A binder for this site had to cover a greasy patch of leucines, isoleucine and phenylalanines while accommodating the acidic and basic side chains around it. Burying hydrocarbon is generally rewarding, but stripping water from a charge is costly unless a partner takes its place. The site lay mostly on the helices of an Hpt domain-containing protein from Zhongshania, and the binder was a nanobody. All structures and effects of mutations described here were computed, not measured.

Target sequence: MILDPLRVQDITQNKTKLITALAQLFLSELPDMINAVEHAFKQGDKKALSDNVHRLKSALGNFANSSYYQEVGALERNALEHDAAQWQQDWLTAKEKLNTLIIELKQMAGL

Starting nanobody: QWQLVESGGGLVQAGGSLRLSCTASGFLFDARLLGWYRQTAGNEREWVAFIAGSGRATYADSVKGRFTISRDNAKNTVYLQMNSLKPEDTAVYYCATFQMVPYGLLEYWGQGTPVTVSS

Co-folded model of the target and the binder:
């Protein structure tokens, strides 16, 4: 499970309408954040890549378990220093987990 | 050290407007979820609005169409524009954000800014 449901409950005091509102905001943000990361990677802009992964990581902090949050943190750190092919493989792995998080969050929020 | 400071509260006539500000220090708002809450005496804090990193917002039903949340990342500030104010909007208004930590969630709240709407 990639989602941390206890963290969502803490933020929202387990209020159903607020859980749904938070989930809808996060899900509406994701395509633009993913596109920004992938665009920066395609352009070879390592600073923009690091900045855009940081933004994705910050948004994930409300929802993701600690292990996945740290995995995205490693992508941020490695954006400046790492081999492009290795970084891309690690990103694709993290992106598969992000798709799992989306499914889990939709189920929790009744979407 | 993460701090939030609200300002802009005061006394206003029903039908009037106020703009609240919340400025952060010690961290950047960037993609962070930011919210406004309000509290009347003897009641729980009531959620008012959230704003996401993109500027997309969601509102409580009681304020939709009257309140607008916005952000200015260059000033590290979030705003709540309150129009068509009603006496029931009288409350102390708080801004808030949240930080993930290894064993929980830290909540960051400002000290609050009081708003009084007279009839």
């Amino acid at each position: 499970m990639i989602l941390d449901p206890l963290r969502v409950q803490d933020i929202t005091q387990n209020k159903t309408k607020l859980i749904t509102a938070l989930a809808q905001l996060f899900l509406s943000e994701l395509p633009d954040m993913i596109n920004a990361v992938e665009h920066a990677f395609k352009q070879g802009d390592k600073k923009a890549l690091s900045d855009n992964v940081h933004r994705l990581k910050s948004a994930l902090g409300n929802f993701a378990n600690s292990s996945y949050y740290q995995e995205v943190g490693a992508l941020e750190r490695n954006a400046l220093e790492h081999d492009a092919a290795q970084w891309q493989q690690d990103w694709l792995t993290a992106k598969e987990k992000l798709n799992t998080l989306i499914i889990e969050l939709k189920q929790m929020a009744g979407l | 050290q993460w701090q939030l400071v609200e300002s802009g509260g005061g006394l206003v006539q029903a039908g009037g407007s106020l703009r609240l500000s919340c400025t952060a220090s010690g961290f950047l708002f960037d993609a962070r979820l930011l919210g406004w809450y309000r509290q009347t005496a003897g009641n729980e804090r009531e959620w008012v609005a959230f704003i996401a990193g993109s500027g997309r917002a969601t509102y409580a039903d009681s304020v939709k169409g009257r309140f607008t949340i916005s952000r200015d990342n260059a000033k590290n500030t979030v705003y709540l524009q309150m129009n068509s104010l009603k006496p029931e909007d009288t409350a102390v208004y708080y801004c808030a954000t949240f930080q993930m930590v290894p064993y929980g969630l830290l909540e960051y709240w400002g000290q609050g800014t009081p708003v009084t709407v007279s009839s």

Residues are numbered sequentially along each chain, not by an antibody scheme. In the starting model, the nanobody's W47, F50 and L33 covered target L18 and L22, its CDR2 loop met target E29 and D32, and CDR3 lay against target R7, I11 and Y69. Each mutant was made from the running best, initially this design, and compared with it.

The first mutant, F50Y/S54N, changed a phenylalanine resting on target L18 and L22 and a serine hydrogen-bonded to target E29. It was disfavored by the calculation and had no reliable placement on the target. A hydroxyl among leucines may have been costly, though the longer asparagine could also have been responsible.

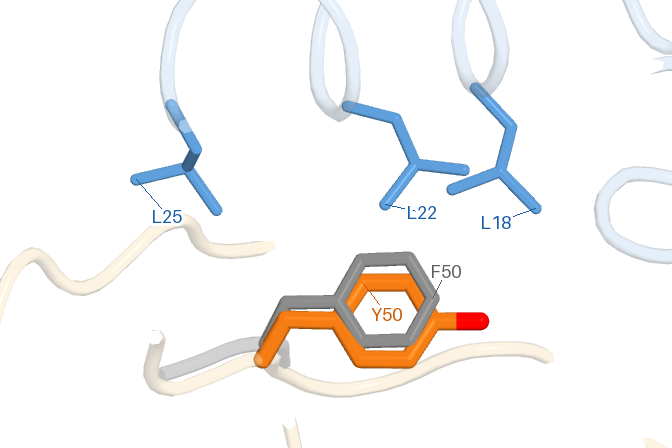
F50Y overlaid on the earlier pose near target L18, L22 and L25, with the old side chain gray, the new one orange and target residues blue. Throughout, dashed lines are the polar contacts of just the one model drawn; a bond that most other predictions lack is treated as absent in the text.

In D30L/R32G/L33A/F98A, the outgoing L33 and F98 had leaned on target L22 and I11, respectively. D30 had grazed target H54 and R55, and R32 had no consistent partner. The combination was predicted to be damaging. No trustworthy complex emerged, so lost hydrophobic cover and a floppier CDR1 were only possible explanations.

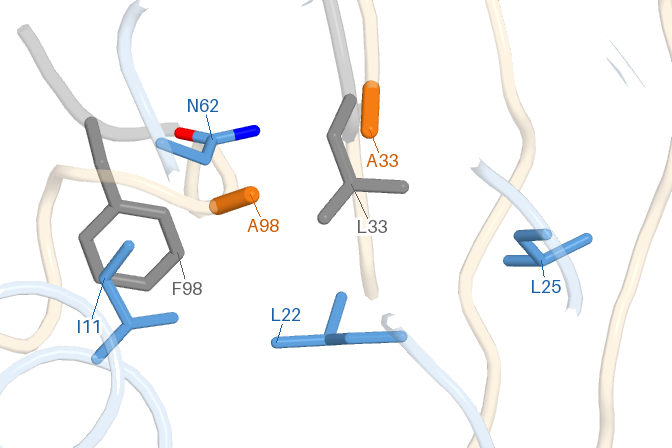
F98A and L33A overlaid on the earlier pose, with target I11, L22, L25 and N62.

A31Y/R56E replaced an alanine touching target R55 and an arginine that formed salt bridges with target E29 and D32, plus a hydrogen bond to the backbone of target S28. The calculation disfavored it, leaving the binding geometry uncertain. A glutamate facing two carboxylates would be expected to repel them, although the tyrosine's effect could not be separated.

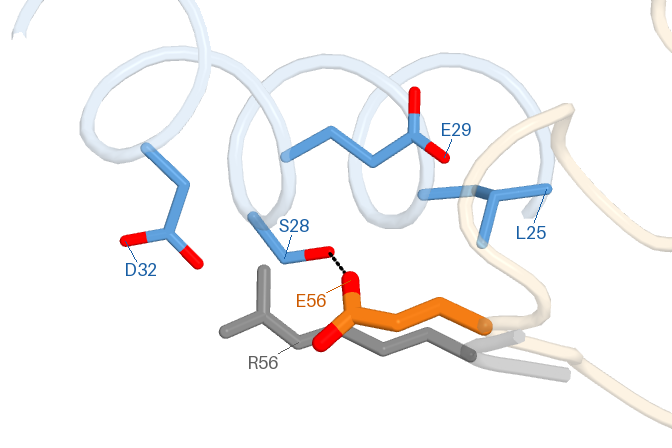
R56E beside target L25, S28, E29 and D32.

R56Y/G104Y changed the same arginine along with a CDR3 glycine whose backbone hydrogen-bonded to target R7. This pair was also predicted to be damaging, with no dependable pose. Tyrosine cannot supply a positive charge, and a ring may have fitted poorly where glycine had been.

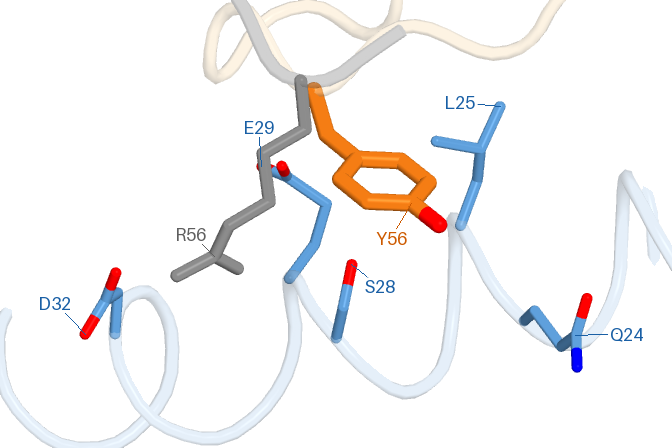
R56Y overlaid on the earlier pose, near target S28, E29 and D32.

R56K/T58F exchanged the salt-bridging arginine for lysine and enlarged a threonine lying against target A21 and L25. It was disfavored, and its position on the target was unresolved. Positive charge alone did not preserve the interface: perhaps arginine's broad, hydrogen-bonding tip mattered, or perhaps the phenylalanine was too bulky.

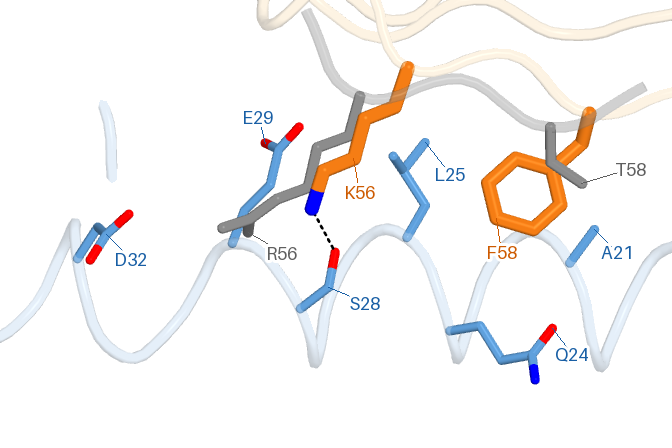
R56K and T58F with target A21, L25, E29 and D32.

R32Q/A52H/S54Y/L105I involved all three loops. R32 had no regular contact, A52 sat against target L25 and E29, S54 bonded to that glutamate, and L105 touched target R7 and I11. The predicted effect was damaging, again without a credible complex. Two rings in place of small CDR2 residues may have crowded the target helix.

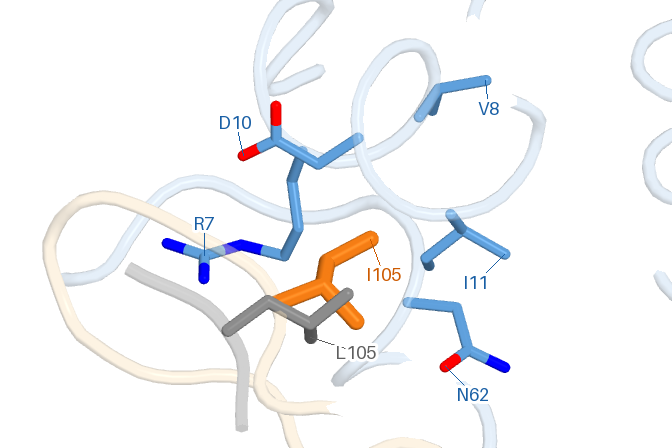
L105I overlaid on the earlier pose, near target R7, D10 and I11.

F98G/M100T shortened two CDR3 side chains, the phenylalanine on target I11 and a methionine among target R7, G61, S66 and Y69. The pair was predicted to be tolerated, with about the same result as the start, and was not kept. G98 only brushed target N62, while T100 skimmed target R7 and Y69. The two larger side chains apparently contributed less than their contacts suggested.

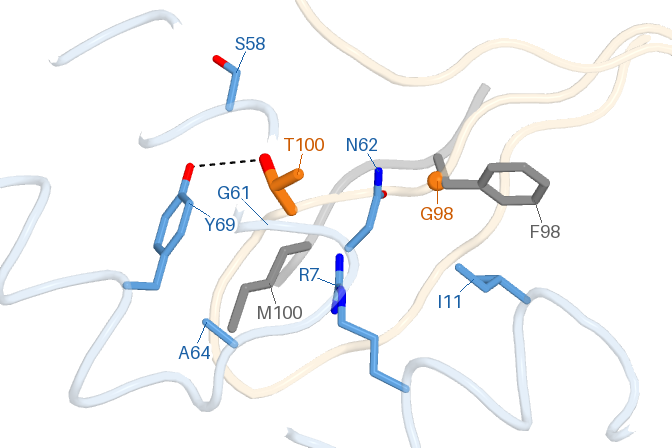
M100T and F98G with target R7, I11, N62 and Y69.

A31T/V101E altered the alanine against target R55 and a valine just reaching target R7. The calculation was essentially indifferent, so the start remained the running best. T31 touched target H54 and R55 and hydrogen-bonded to target S58, while E101 grazed target R7 and S66. Nanobody Y37 also gained a hydrogen bond to the backbone of target I11. These bonds may merely have repaid the cost of displacing water.

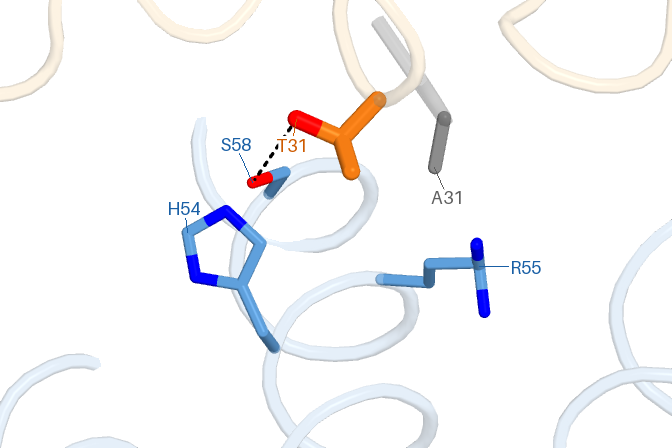
A31T beside target H54, R55 and S58.

V101P/L106Y changed that same lightly engaged valine and a leucine with no lasting target contact. It was strongly favored by the calculation and became the running best. P101 nestled against target R7, G61, S66 and Y69, whereas Y106 found no steady partner. Elsewhere, nanobody D30, L33 and S54 gained packing against target H54, N62 and E29, respectively, and M100 lost its packing on target R7. Proline restricts the backbone and may have held CDR3 in a useful shape, but neither mutation was tested alone.

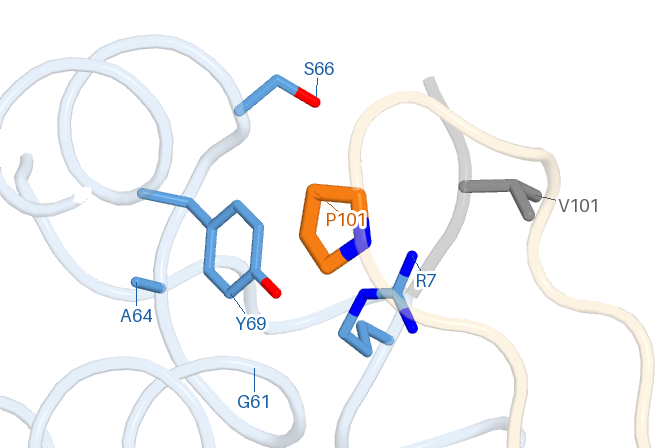
V101P with target R7, G61, S66 and Y69.

A52S/P101R replaced that proline and the alanine against target L25 and E29. It was predicted to be severely damaging. S52 hydrogen-bonded to target E29, but R101 made no stable contact, and nanobody Q99 lost a backbone hydrogen bond to target R7. A long, positive side chain probably suited neither the space proline had filled nor the neighboring target arginine, though the serine may have shared the blame.

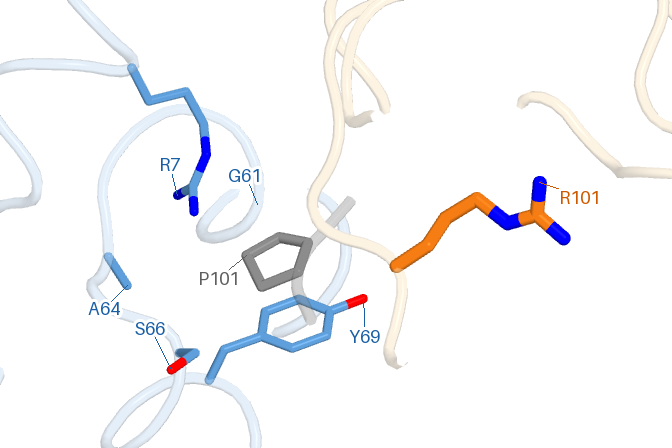
P101R near target R7, G61, S66 and Y69.

Before L33F/Q99V/Y103F/L105I, L33 touched target L22 and N62, and the other three residues all engaged target R7, Q99 and Y103 through backbone hydrogen bonds and L105 through packing. The calculation strongly disfavored this mutant. F33 spread across target L22, L25, F26, E29 and A59, but all three altered CDR3 residues lost their hold. Since backbone bonds vanished too, the loop may have shifted, outweighing anything the new ring offered.

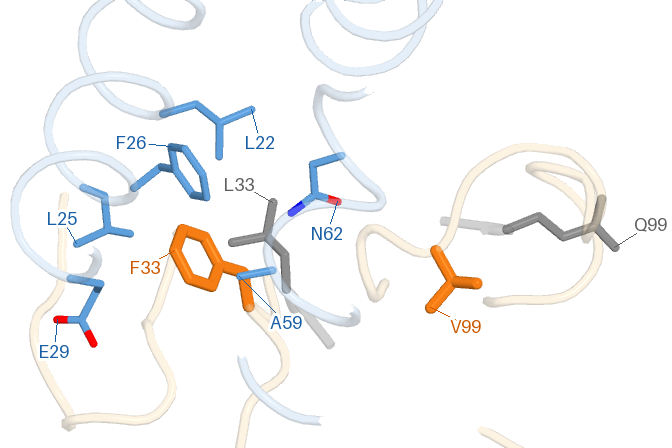
L33F and Q99V, with target L22, L25, F26, E29 and A59.

R32F/S54G replaced the unengaged CDR1 arginine and the serine that both packed against and hydrogen-bonded to target E29. The pair was predicted to be advantageous and was carried forward. F32 settled against target F26, E29, A59 and F63, with a backbone hydrogen bond to target S58. G54 retained a backbone bond to target E29, and nanobody R56 gained a backbone bond and a salt bridge to that glutamate. Covering the aromatic patch plausibly outweighed the few contacts lost elsewhere, and glycine may have helped CDR2 settle.

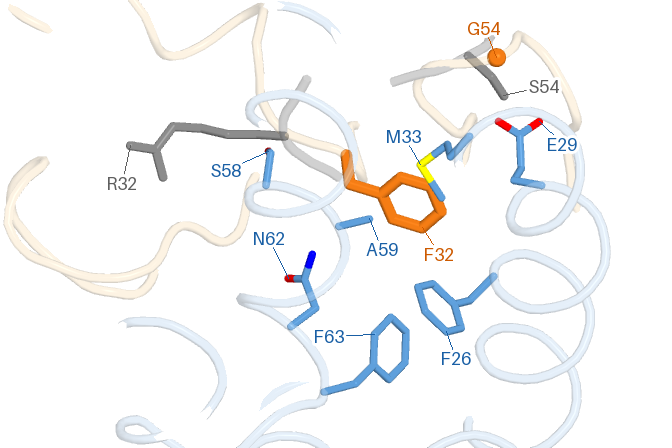
R32F and S54G with target F26, E29, S58, A59 and F63.

L33I/G54S swapped the leucine on target L22 for its isomer and restored serine where glycine's backbone bonded to target E29. It was disfavored by the calculation. I33 only grazed target L22 and L25, and although S54 hydrogen-bonded to target E29, the backbone bonds from nanobody positions 54 and 56 disappeared. Either isoleucine's branching near the backbone or a rearranged CDR2 could have explained the decline.

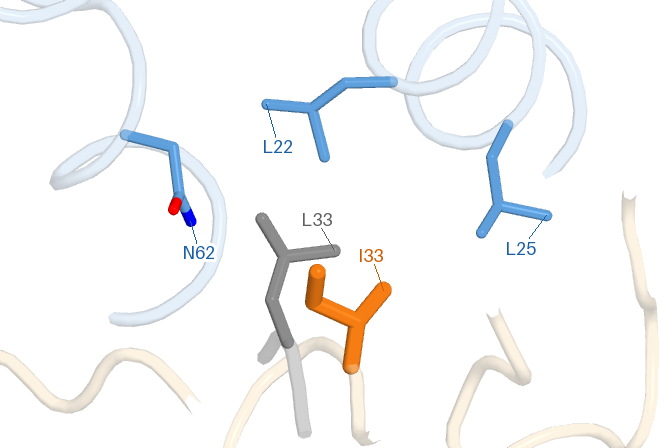
L33I beside target L22, L25 and N62.

R56M/Y106T changed the arginine paired with target E29 and D32 and the tyrosine, which in this running best lay against target R7 and I11. The predicted damage was large. M56 still touched target E29 and kept its backbone bond but formed no salt bridges, T106 had no steady contact, and nanobody F32 lost its packing against target E29 and F63. Losing charge pairing and aromatic cover together probably weakened both sides of the modelled interface.

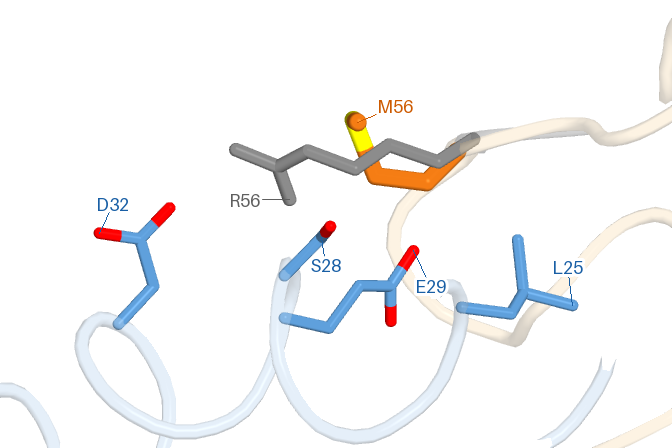
R56M near target S28, E29 and D32.

In F50W/G53S/F98V/M100V, F50 had covered target L18 and L22, G53 had skimmed target E29, F98 had rested on target I11, and M100 had touched target R7, G61, S66 and Y69. The calculation favored the set, making it the running best. W50 kept both leucines and added target A21, while S53 remained peripheral. V98 still reached target I11, and V100 retained target G61 and Y69. The broader ring may have improved coverage while compact valines sufficed in CDR3, but their contributions were not isolated.

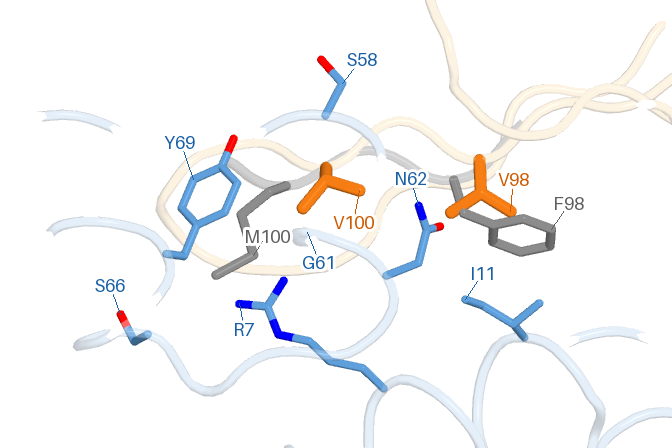
M100V and F98V with target I11, G61 and Y69.

F32W/R56N/A57W/T58W replaced the phenylalanine on target F26, E29 and A59, the salt-bridging arginine, and two residues at target L25, which A57 brushed and T58 pressed against. It was predicted to be damaging. W32 reached widely, including target L22, L25, F26 and F63, and N56 hydrogen-bonded to target S28 and E29. W57 stayed marginal, and W58 moved onto target A21 and Q24. The added surface apparently could not make up for the missing salt bridges, or the bulky rings fitted poorly.

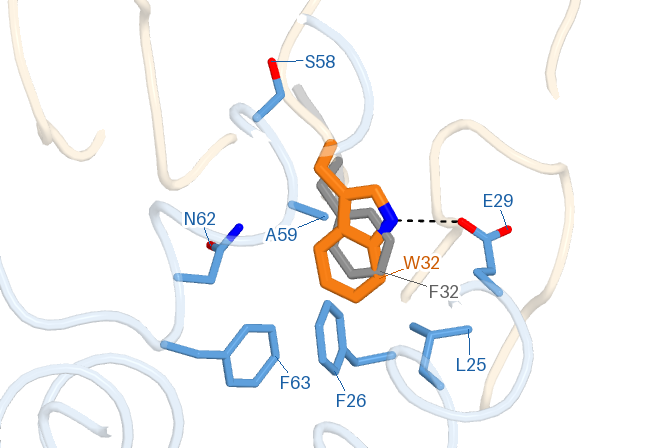
F32W among target L25, F26, E29, A59 and F63.

The best design overall therefore combined V101P/L106Y, R32F/S54G and F50W/G53S/F98V/M100V. It was strongly favored over the start, and its interface was predicted with confidence.

Final nanobody: QWQLVESGGGLVQAGGSLRLSCTASGFLFDAFLLGWYRQTAGNEREWVAWIASGGRATYADSVKGRFTISRDNAKNTVYLQMNSLKPEDTAVYYCATVQVPPYGLYEYWGQGTPVTVSS

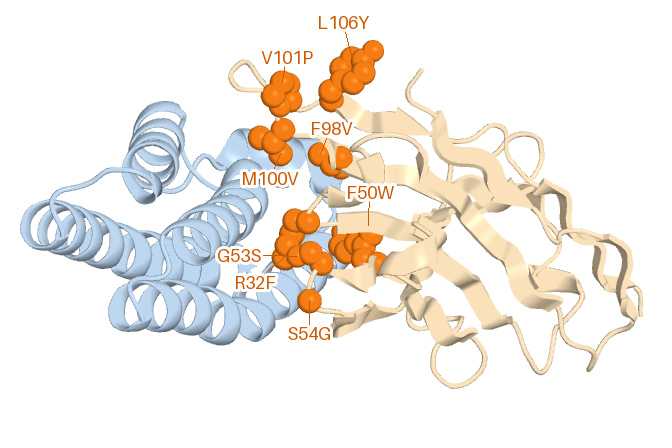
The whole final complex, with the target pale blue, the nanobody pale orange and side chains that differ from the start as orange spheres.

For this target, the predictions favored a hydrophobic center with matched charges at its edges. In the center, nanobody F32 covered target F26 and A59, while W47, W50 and L33 covered the stretch formed by target L18, A21 and L22. At the edges, nanobody R56 paired with target E29 and D32, and D61 with target K17. Small residues, A52, G54 and T58, lined the helix bearing target L25 and E29. The favored CDR3 combined proline at 101 with tyrosine at 106 and kept L105 against target R7 and I11, with valine sufficient at 98 and 100.

The calculation disfavored every mutant that replaced nanobody R56, L33 or L105, or that put rings at 52, 54 or 58, although each carried other mutations too. It also argued against pursuing extra contacts at the expense of the salt bridges to the acidic edge or CDR3's hold on target R7.